# Varying an antibody Fv against a Caulobacter zinc-binding domain protein

The starting design is an antibody Fv modelled against a chemoreceptor zinc-binding domain-containing protein from Caulobacter. It sits across a target loop and the helices on either side.

Target sequence, possibly one domain of the protein: MDFLEQTQFHNRICDTLETAMADGRTVDAAAVRAERTCAAGQWLHGEGHRRMPGSHLHLHCLEAHRDFHRIAGQVADQINRGAVADARRAVRNGGALAGAKADLAAAFRKLRVAMETSAG

Starting design: VH: QVQLVQSGAEVKKPGASVKVSCKASGYTFLYYAIHWVRQAPGQGLEWMGYISPSSGETNYHQNFKDRVTMTRDTSISTAYMELSRLRSDDTAVYYCARPNGPFFLNSPFDPWGQGTTVTVSS VL: DIVMSQSPSSLSASVGDRVTITCKSSQSLYSRESGKNYLAWYQQKPGKSPKLLIYWGSTRASGVPDRFSGSGSGTDFTLTISSLQPEDFATYYCQQTYRGVTFGQGTKLEIK

Modelled complex:
């Protein structure tokens, strides 16, 4: 898995939600929420699990990834029902989605480093 | 380049089913819904529904919901539309189309597939 | 469904003419939350897929010439071609994406 590419993908989900709020567009909340079907989710539940069985870093990354998609999906629901003030609060610095995005990026970095160290 | 490439023309008898494929390339398949639109000869465009490749969830227009099934295979970036119990008035060109932005449901379509002609005749 | 009605159904014009096509919706396409109208225009040439020209009522899609413009709000929308070129002879469709997706019946633009 390309950890940088996946960090950028999840950042783009956040950018898409901000665009949807600004433009009043309806988003596919179910697609945003579907953590197992994105590339990172497929890897974390498949090859990543097989390569790092029982790893607390792998489990933490799974949790951070699941939490990101759950929170992003809640923001998408807020946008779709017109709760724009709640959605804006979640995406701004210090908000729940901003925090989940940062946590996921950190979890990806820690897992990448651990995999490089284990290979060495 | 962003492309949607559809399966070839089909000739069917009334009562049969048809399954049209739409292969995406040049972009991340899971980011964008795939919509299906048909156009009968000399007629306008008729929206049939969409599928979300990430979730597999579908939304069908009321006129098709008892006869249409939309699926996808994410491993080959391909969406499918199957229409059952075909009638002669199902003769049309069937298009797949992608929203012009990721994760948007109320977004216009860019690009479109090249179209698949389905002819239903006795 | 939101019904989309285009007029005229067909139109003959010469190169260089100013052409106007109208689209009316059975419900407002305006979102107070976004300030946008969920109305798009497409061009379709015989045997080809539709091509996106205008979205949000008035925003030109990338690569679309300046002679194409969209205007209107709510239920009444207009596509204008300011100086018709030979490549502009086609059928034009409006589309709403406010609730579901509905297309107008089309306007065929023919050379005079």
């Amino acid at each position: 898995m390309d950890f940088l590419e996946q960090t950028q993908f999840h950042n783009r989900i956040c950018d898409t939600l901000e665009t949807a709020m600004a433009d009043g567009r309806t988003v596919d909340a179910a697609a945003v929420r579907a953590e197992r079907t994105c590339a990172a989710g497929q890897w974390l539940h498949g090859e990543g699990h097989r390569r790092m069985p029982g790893s607390h870093l792998h489990l933490h990354c799974l949790e951070a990834h699941r939490d990101f998609h759950r929170i992003a999906g809640q923001v998408a629901d807020q946008i779709n029902r017109g709760a724009v003030a709640d959605a804006r609060r979640a995406v701004r610095n210090g908000g729940a989605l901003a925090g989940a995005k940062a946590d996921l990026a950190a979890a990806f970095r820690k897992l990448r480093v651990a995999m490089e160290t284990s290979a060495g | 380049q962003v492309q949607l490439v559809q399966s070839g023309a089909e000739v069917k008898k009334p009562g049969a089913s048809v399954k049209v494929s739409c292969k995406a390339s040049g972009y991340t398949f899971l980011y964008y819904a795939i919509h299906w639109v048909r156009q009968a000869p000399g007629q306008g465009l008729e929206w049939m529904g969409y599928i979300s490749p990430s979730s597999g969830e579908t939304n069908y227009h009321q006129n098709f919901k008892d006869r249409v099934t939309m699926t996808r295979d994410t491993s080959i970036s391909t969406a499918y539309m199957e229409l059952s119990r075909l009638r002669s008035d199902d003769t049309a060109v069937y298009y797949c189309a992608r929203p012009n932005g990721p994760f948007f449901l109320n977004s216009p379509f860019d690009p479109w597939g090249q179209g698949t002609t389905v002819t239903v005749s006795s | 469904d939101i019904v989309m009605s285009q007029s005229p159904s067909s139109l003959s014009a010469s190169v260089g003419d100013r052409v106007t096509i109208t689209c009316k919706s059975s419900q407002s396409l305006y979102s107070r939350e976004s300030g946008k109208n969920y109305l798009a225009w497409y061009q379709q040439k015989p045997g080809k897929s539709p091509k996106l020209l205008i979205y949000w009522g008035s925003t030109r899609a990338s690569g679309v010439p300046d002679r194409f413009s969209g205007s209107g709000s709510g239920t009444d929308f207009t596509l204008t071609i300011s100086s018709l070129q030979p490549e502009d002879f086609a059928t034009y469709y409006c589309q709403q994406t406010y609730r579901g997706v509905t297309f107008g019946q089309g306007t065929k633009l023919e050379i005079k």

Binder residues carry H: for the heavy chain or L: for the light chain, and target residues have no prefix. Numbering is sequential along each chain.

In CDR-H3, H:Phe103 rests against Ile13, Thr16, Ala31 and Val32, while H:Phe104 covers Thr16, Thr19, Ala20 and Arg25. The backbones of H:Phe103 and H:Leu105 pair with those of Asp28 and Thr26 in the target loop. From CDR-H1, H:Leu30 meets Thr37 and H:Tyr31 meets Phe9. In CDR-H2, H:Ser52 hydrogen-bonds to Asp28 and H:Ser54 touches Ala31. CDR-L1 places L:Ser34 against Asp23 and L:Tyr38 against Arg25.

Each trial mutates the parent, meaning the best design so far, and is compared with it. All structures and outcomes here are computed predictions, not laboratory measurements.

## 1. H:Tyr31→Lys and H:Ser54→His

Together, H:Tyr31→Lys and H:Ser54→His underperform the parent in silico. The first removes an aromatic ring from Phe9, and the second adds bulk beside Ala31. The variant cannot be placed reliably on the target, so its contacts are unknown, and neither mutation can be blamed alone. The parent stays.

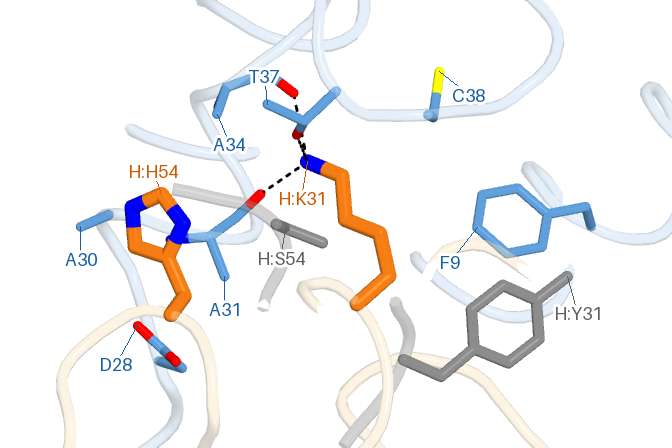
H:Tyr31→Lys and H:Ser54→His near Phe9, Ala31 and Thr37, with old side chains gray, new ones orange and target residues blue. The close-ups each come from a single predicted structure, whose polar contacts are dashed; only those that persist from model to model count as bonds in the text.

## 2. H:Asn106→Leu

H:Asn106→Leu is expected to enhance affinity greatly. In CDR-H3, the asparagine only grazes Arg25 and Thr26, whereas the leucine hydrogen-bonds to Arg25 through its backbone. H:Tyr31 also gains contact with Thr37. Since the new bond does not use the side chain, leucine may act by favoring a loop shape that fits the target better. It is carried forward.

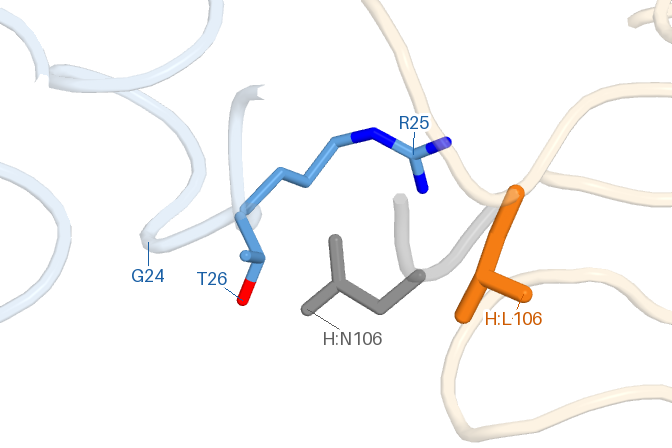
H:Asn106→Leu beside Gly24, Arg25 and Thr26.

## 3. L:Tyr38→Phe

L:Tyr38→Phe leaves predicted affinity about the same. This CDR-L1 ring still lies against Asp23 and Arg25, but without its hydroxyl it loses the hydrogen bond to Asp23. The backbone bond from L:Thr97 to Arg25 also disappears. These bonds seem to add little, perhaps because water can replace them. The parent keeps tyrosine.

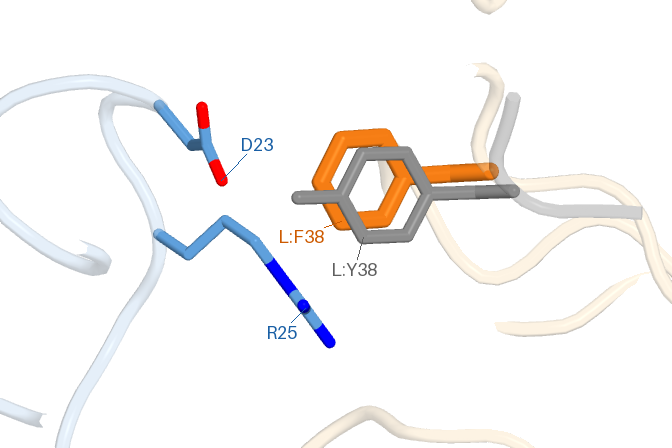
L:Tyr38→Phe with Asp23 and Arg25.

## 4. L:Tyr98→Asp

With L:Tyr98→Asp, the design roughly matches the parent in silico. Both residues make only glancing contact with Arg25 from CDR-L3. An acid near arginine could form a salt bridge, but that takes suitable distance and orientation, and none appears here. The mutation is not kept.

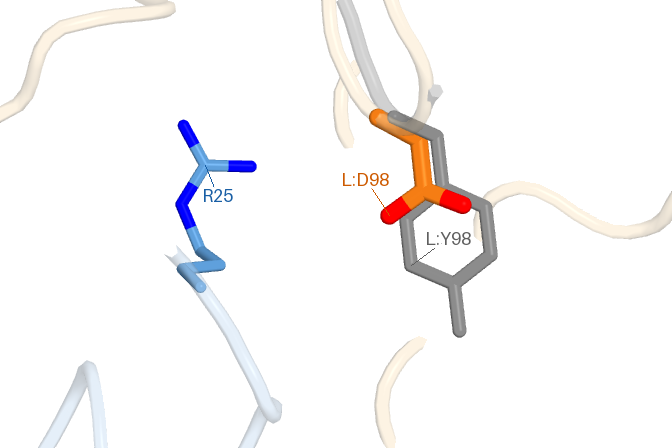
L:Tyr98→Asp near Arg25.

## 5. L:Ser31→Ala and L:Ser34→Ile

Combining L:Ser31→Ala with L:Ser34→Ile is expected to reduce affinity sharply. In the parent, both CDR-L1 serines hydrogen-bond to Asp23, with L:Ser34 using its backbone as well. Afterwards, alanine scarcely reaches Asp23 and isoleucine merely leans on it. Surrounding a carboxylate with nonpolar groups in place of donors is a plausible cost, although the share of each mutation is unknown. Both are discarded.

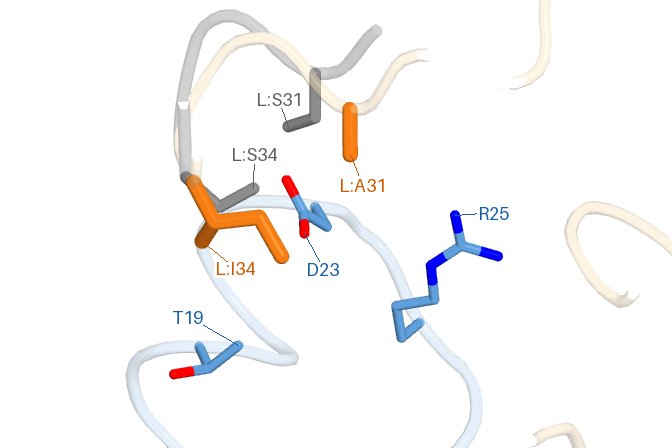
L:Ser31→Ala and L:Ser34→Ile with Thr19, Asp23 and Arg25.

## 6. H:Tyr31→Lys and L:Glu33→Asn

The variant carrying H:Tyr31→Lys and L:Glu33→Asn underperforms in silico. The tyrosine contacts Phe9, Thr37 and Cys38 and bonds to the Cys38 backbone. Lysine touches Ala31 and Cys38 and hydrogen-bonds to Thr37 and the backbones of Ala31 and Ala34, but leaves Phe9. In CDR-L1, asparagine keeps the contact with Ala22 and adds a bond to its backbone.

The new hydrogen bonds may fail to repay the lost aromatic packing, though the two mutations are not separated. The parent is unchanged.

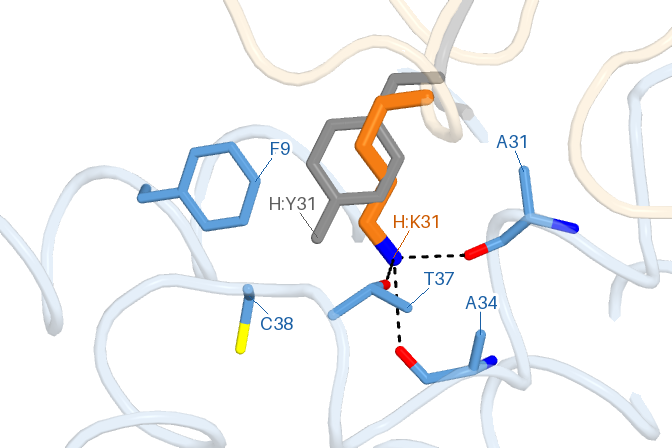
H:Tyr31→Lys among Phe9, Ala31, Ala34, Thr37 and Cys38.

## 7. H:Thr28→Gln and L:Ser31→Val

Together, H:Thr28→Gln and L:Ser31→Val outperform the parent in silico. In CDR-H1, the longer glutamine settles against Thr37, which threonine hardly reaches. Valine trades the serine's hydrogen bond to Asp23 for packing. Elsewhere, H:Tyr31 gains a bond to the Ala34 backbone, and L:Arg99 comes near the similarly charged Arg25.

Either mutation could supply the gain, and both are carried forward. The bond from L:Ser31 appears dispensable, which suggests that L:Ser34 may be the more important loss in trial 5.

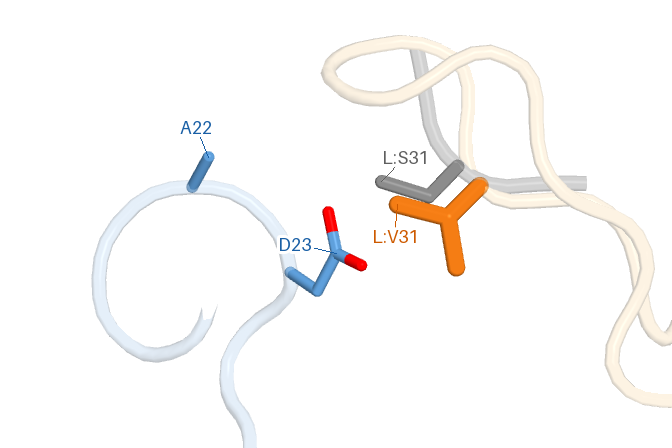
L:Ser31→Val beside Ala22 and Asp23.

## 8. H:Pro102→Asn

A large reduction in affinity is predicted for H:Pro102→Asn. The proline only brushes Thr16, and the variant has no dependable modelled pose, so contacts do not explain the result. Proline restricts the backbone and may hold CDR-H3 in a shape that presents the neighboring phenylalanines. It stays in the parent.

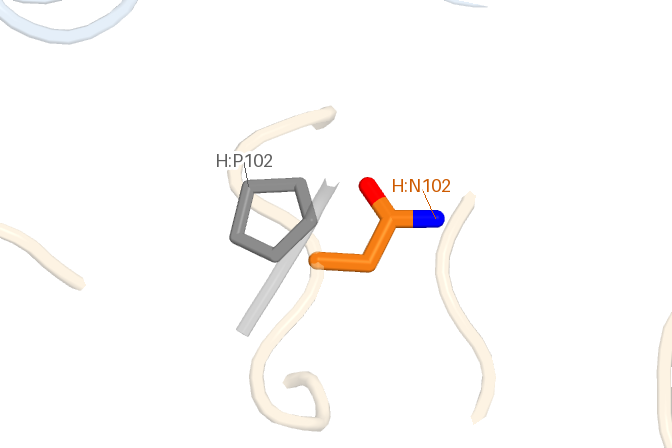
Close-up of H:Pro102→Asn.

## 9. H:Tyr31→Ser and H:Ser52→Pro

H:Tyr31→Ser with H:Ser52→Pro underperforms by a wide margin in silico. In the parent, the tyrosine spans Phe9, Ala31, Thr37 and Cys38, while H:Ser52 hydrogen-bonds to Asp28. The variant's placement is too uncertain to assign contacts. A small serine probably cannot fill the ring's space, and proline lacks a hydroxyl and may distort CDR-H2. Either could be responsible, and neither is kept.

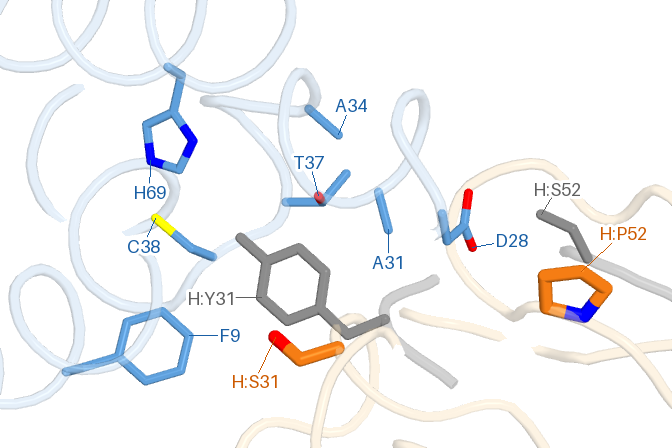
H:Tyr31→Ser and H:Ser52→Pro with Phe9, Asp28, Thr37 and Cys38.

## 10. L:Tyr38→Asn

L:Tyr38→Asn performs about level with the parent in silico. The shorter side chain gives up Asp23 and only skims Arg25. Backbone bonds from L:Thr97 and L:Tyr98 to Arg25 vanish, as does the close approach of L:Arg99. Relief of that repulsion might offset the losses, but together with trial 3, the simpler inference is that this position contributes little. Tyrosine is retained.

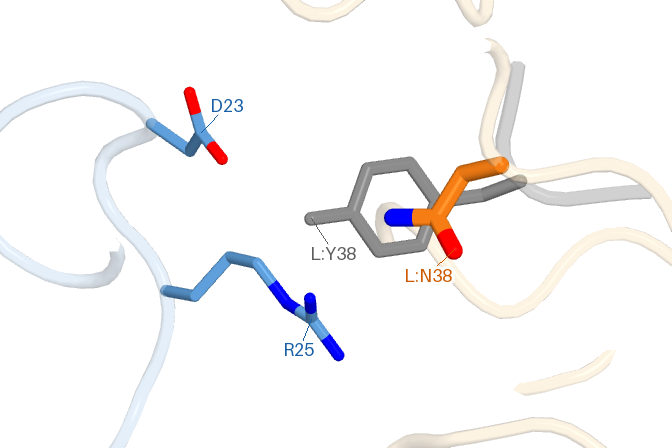
L:Tyr38→Asn with Asp23 and Arg25.

## 11. H:Phe103→Tyr and H:Phe104→Tyr

The pair H:Phe103→Tyr and H:Phe104→Tyr is expected to reduce affinity greatly. H:Tyr103 keeps the backbone bond to Asp28 and most of the packing, exchanging Phe9 for Thr16. H:Tyr104 bonds to the Thr16 backbone and touches Val27, but loses Thr19 and Arg25.

With so much contact preserved, the size of the drop is not obvious from the structure. Burying hydroxyls against a largely nonpolar surface may be costly at either position. Both phenylalanines stay.

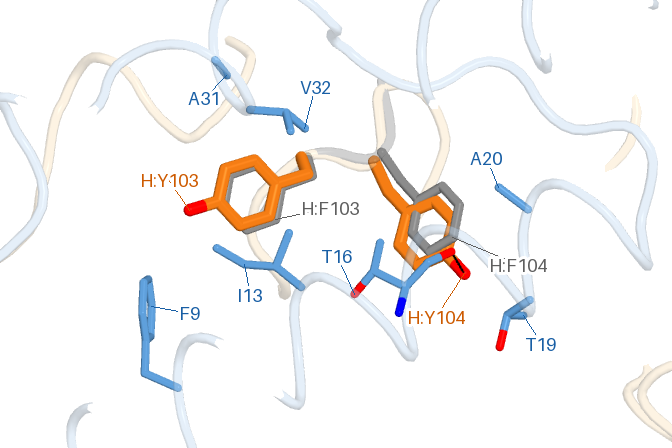
H:Phe103→Tyr and H:Phe104→Tyr among Phe9, Ile13, Thr16, Ala20 and Val32.

## 12. H:Tyr31→Glu and H:Ser54→Gln

With H:Tyr31→Glu and H:Ser54→Gln, the design strongly underperforms in silico. Glutamate keeps only Phe9, losing the packing against Ala31, Thr37 and Cys38 and the bonds to the target backbone. H:Gln28 also parts from Thr37. Meanwhile, H:Gln54 retains Ala30 and Ala31 and adds Ala34. The lost packing points toward H:Tyr31 as the cause, though this trial does not isolate it. The parent stands.

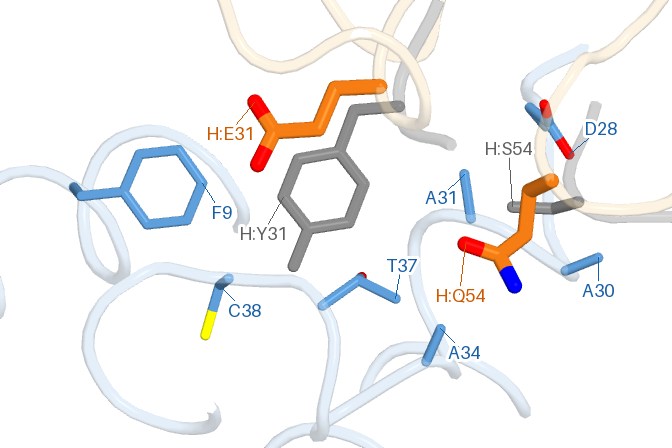
H:Tyr31→Glu and H:Ser54→Gln with Phe9, Ala30, Ala31, Ala34 and Thr37.

## 13. H:Phe103→Arg

H:Phe103→Arg is expected to reduce affinity severely. The phenylalanine sits among Phe9, Ile13, Ala31 and Val32, whereas the arginine variant finds no convincing position on the target. These nonpolar side chains offer no partner for a positive charge, which likely makes arginine hard to bury. The mutation is dropped.

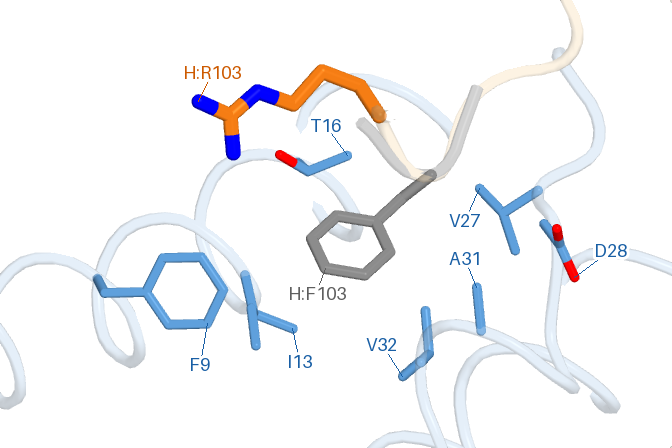
H:Phe103→Arg among Phe9, Ile13, Ala31 and Val32.

## 14. H:Gly101→Glu

H:Gly101→Glu outperforms the parent in silico. This CDR-H3 glycine has no consistent target contact, while glutamate forms a salt bridge with Arg25. H:Gln28 also gains a bond to the Thr37 backbone. In exchange, H:Tyr31 loses its bond to Ala34, L:Thr97 and L:Tyr98 lose theirs to Arg25, and the positive L:Lys36 approaches Arg25. The charge pairing plausibly outweighs these costs, and the mutation is kept.

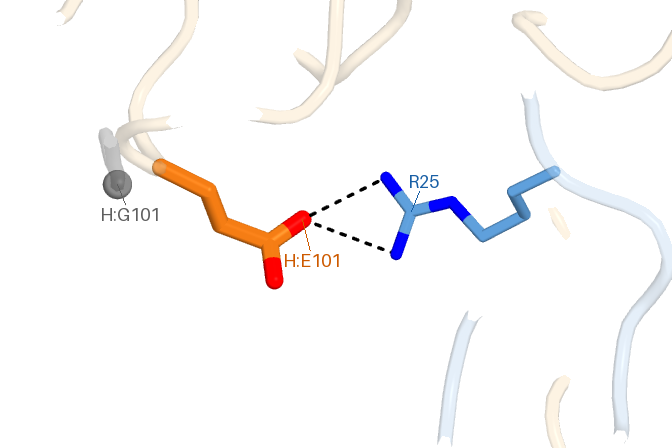
H:Gly101→Glu beside Arg25.

## The final design

The best design overall carries H:Thr28→Gln, H:Gly101→Glu, H:Asn106→Leu and L:Ser31→Val. It far outperforms the start in silico, and its interface is predicted with confidence.

Final sequence: VH: QVQLVQSGAEVKKPGASVKVSCKASGYQFLYYAIHWVRQAPGQGLEWMGYISPSSGETNYHQNFKDRVTMTRDTSISTAYMELSRLRSDDTAVYYCARPNEPFFLLSPFDPWGQGTTVTVSS VL: DIVMSQSPSSLSASVGDRVTITCKSSQSLYVRESGKNYLAWYQQKPGKSPKLLIYWGSTRASGVPDRFSGSGSGTDFTLTISSLQPEDFATYYCQQTYRGVTFGQGTKLEIK

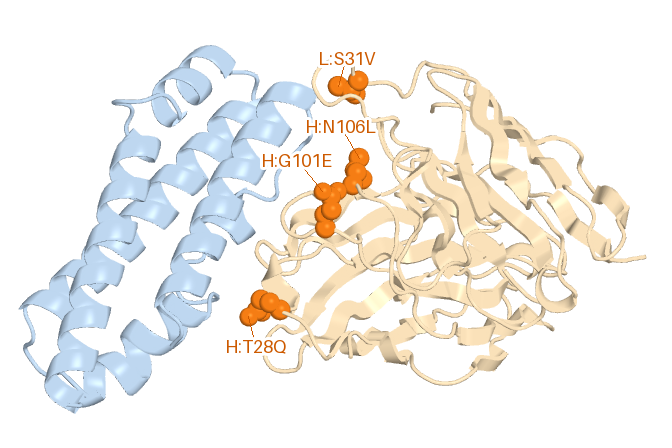
The final complex, with the target pale blue, the binder pale orange and side chains that differ from the start as orange spheres.

## What this target wants from a binder

The predictions favor an interface centered on CDR-H3. H:Phe103 and H:Phe104 cover the largely nonpolar helical surface, while the CDR-H3 backbone pairs with Thr26 and Asp28. H:Pro102 and H:Leu106 are preferred, possibly for loop shape. Arg25 suits an acid that can reach it, as H:Glu101 does and L:Asp98 does not.

Around this core, the favored designs keep aromatic H:Tyr31 between Phe9 and Cys38, and small hydrogen-bond donors facing the aspartates: H:Ser52 at Asp28 and L:Ser34 at Asp23. H:Gln28 and L:Val31 help when introduced together. Evidence for all these surrounding positions comes from paired mutations. L:Tyr38 and L:Tyr98 tolerate the replacements tried.

The predictions argue against placing arginine at H:Phe103, adding hydroxyls to both phenylalanines, swapping H:Pro102 for asparagine, or making both serines beside Asp23 nonpolar. They also disfavor every variant that trades H:Tyr31 for a small or charged residue, even when new hydrogen bonds appear.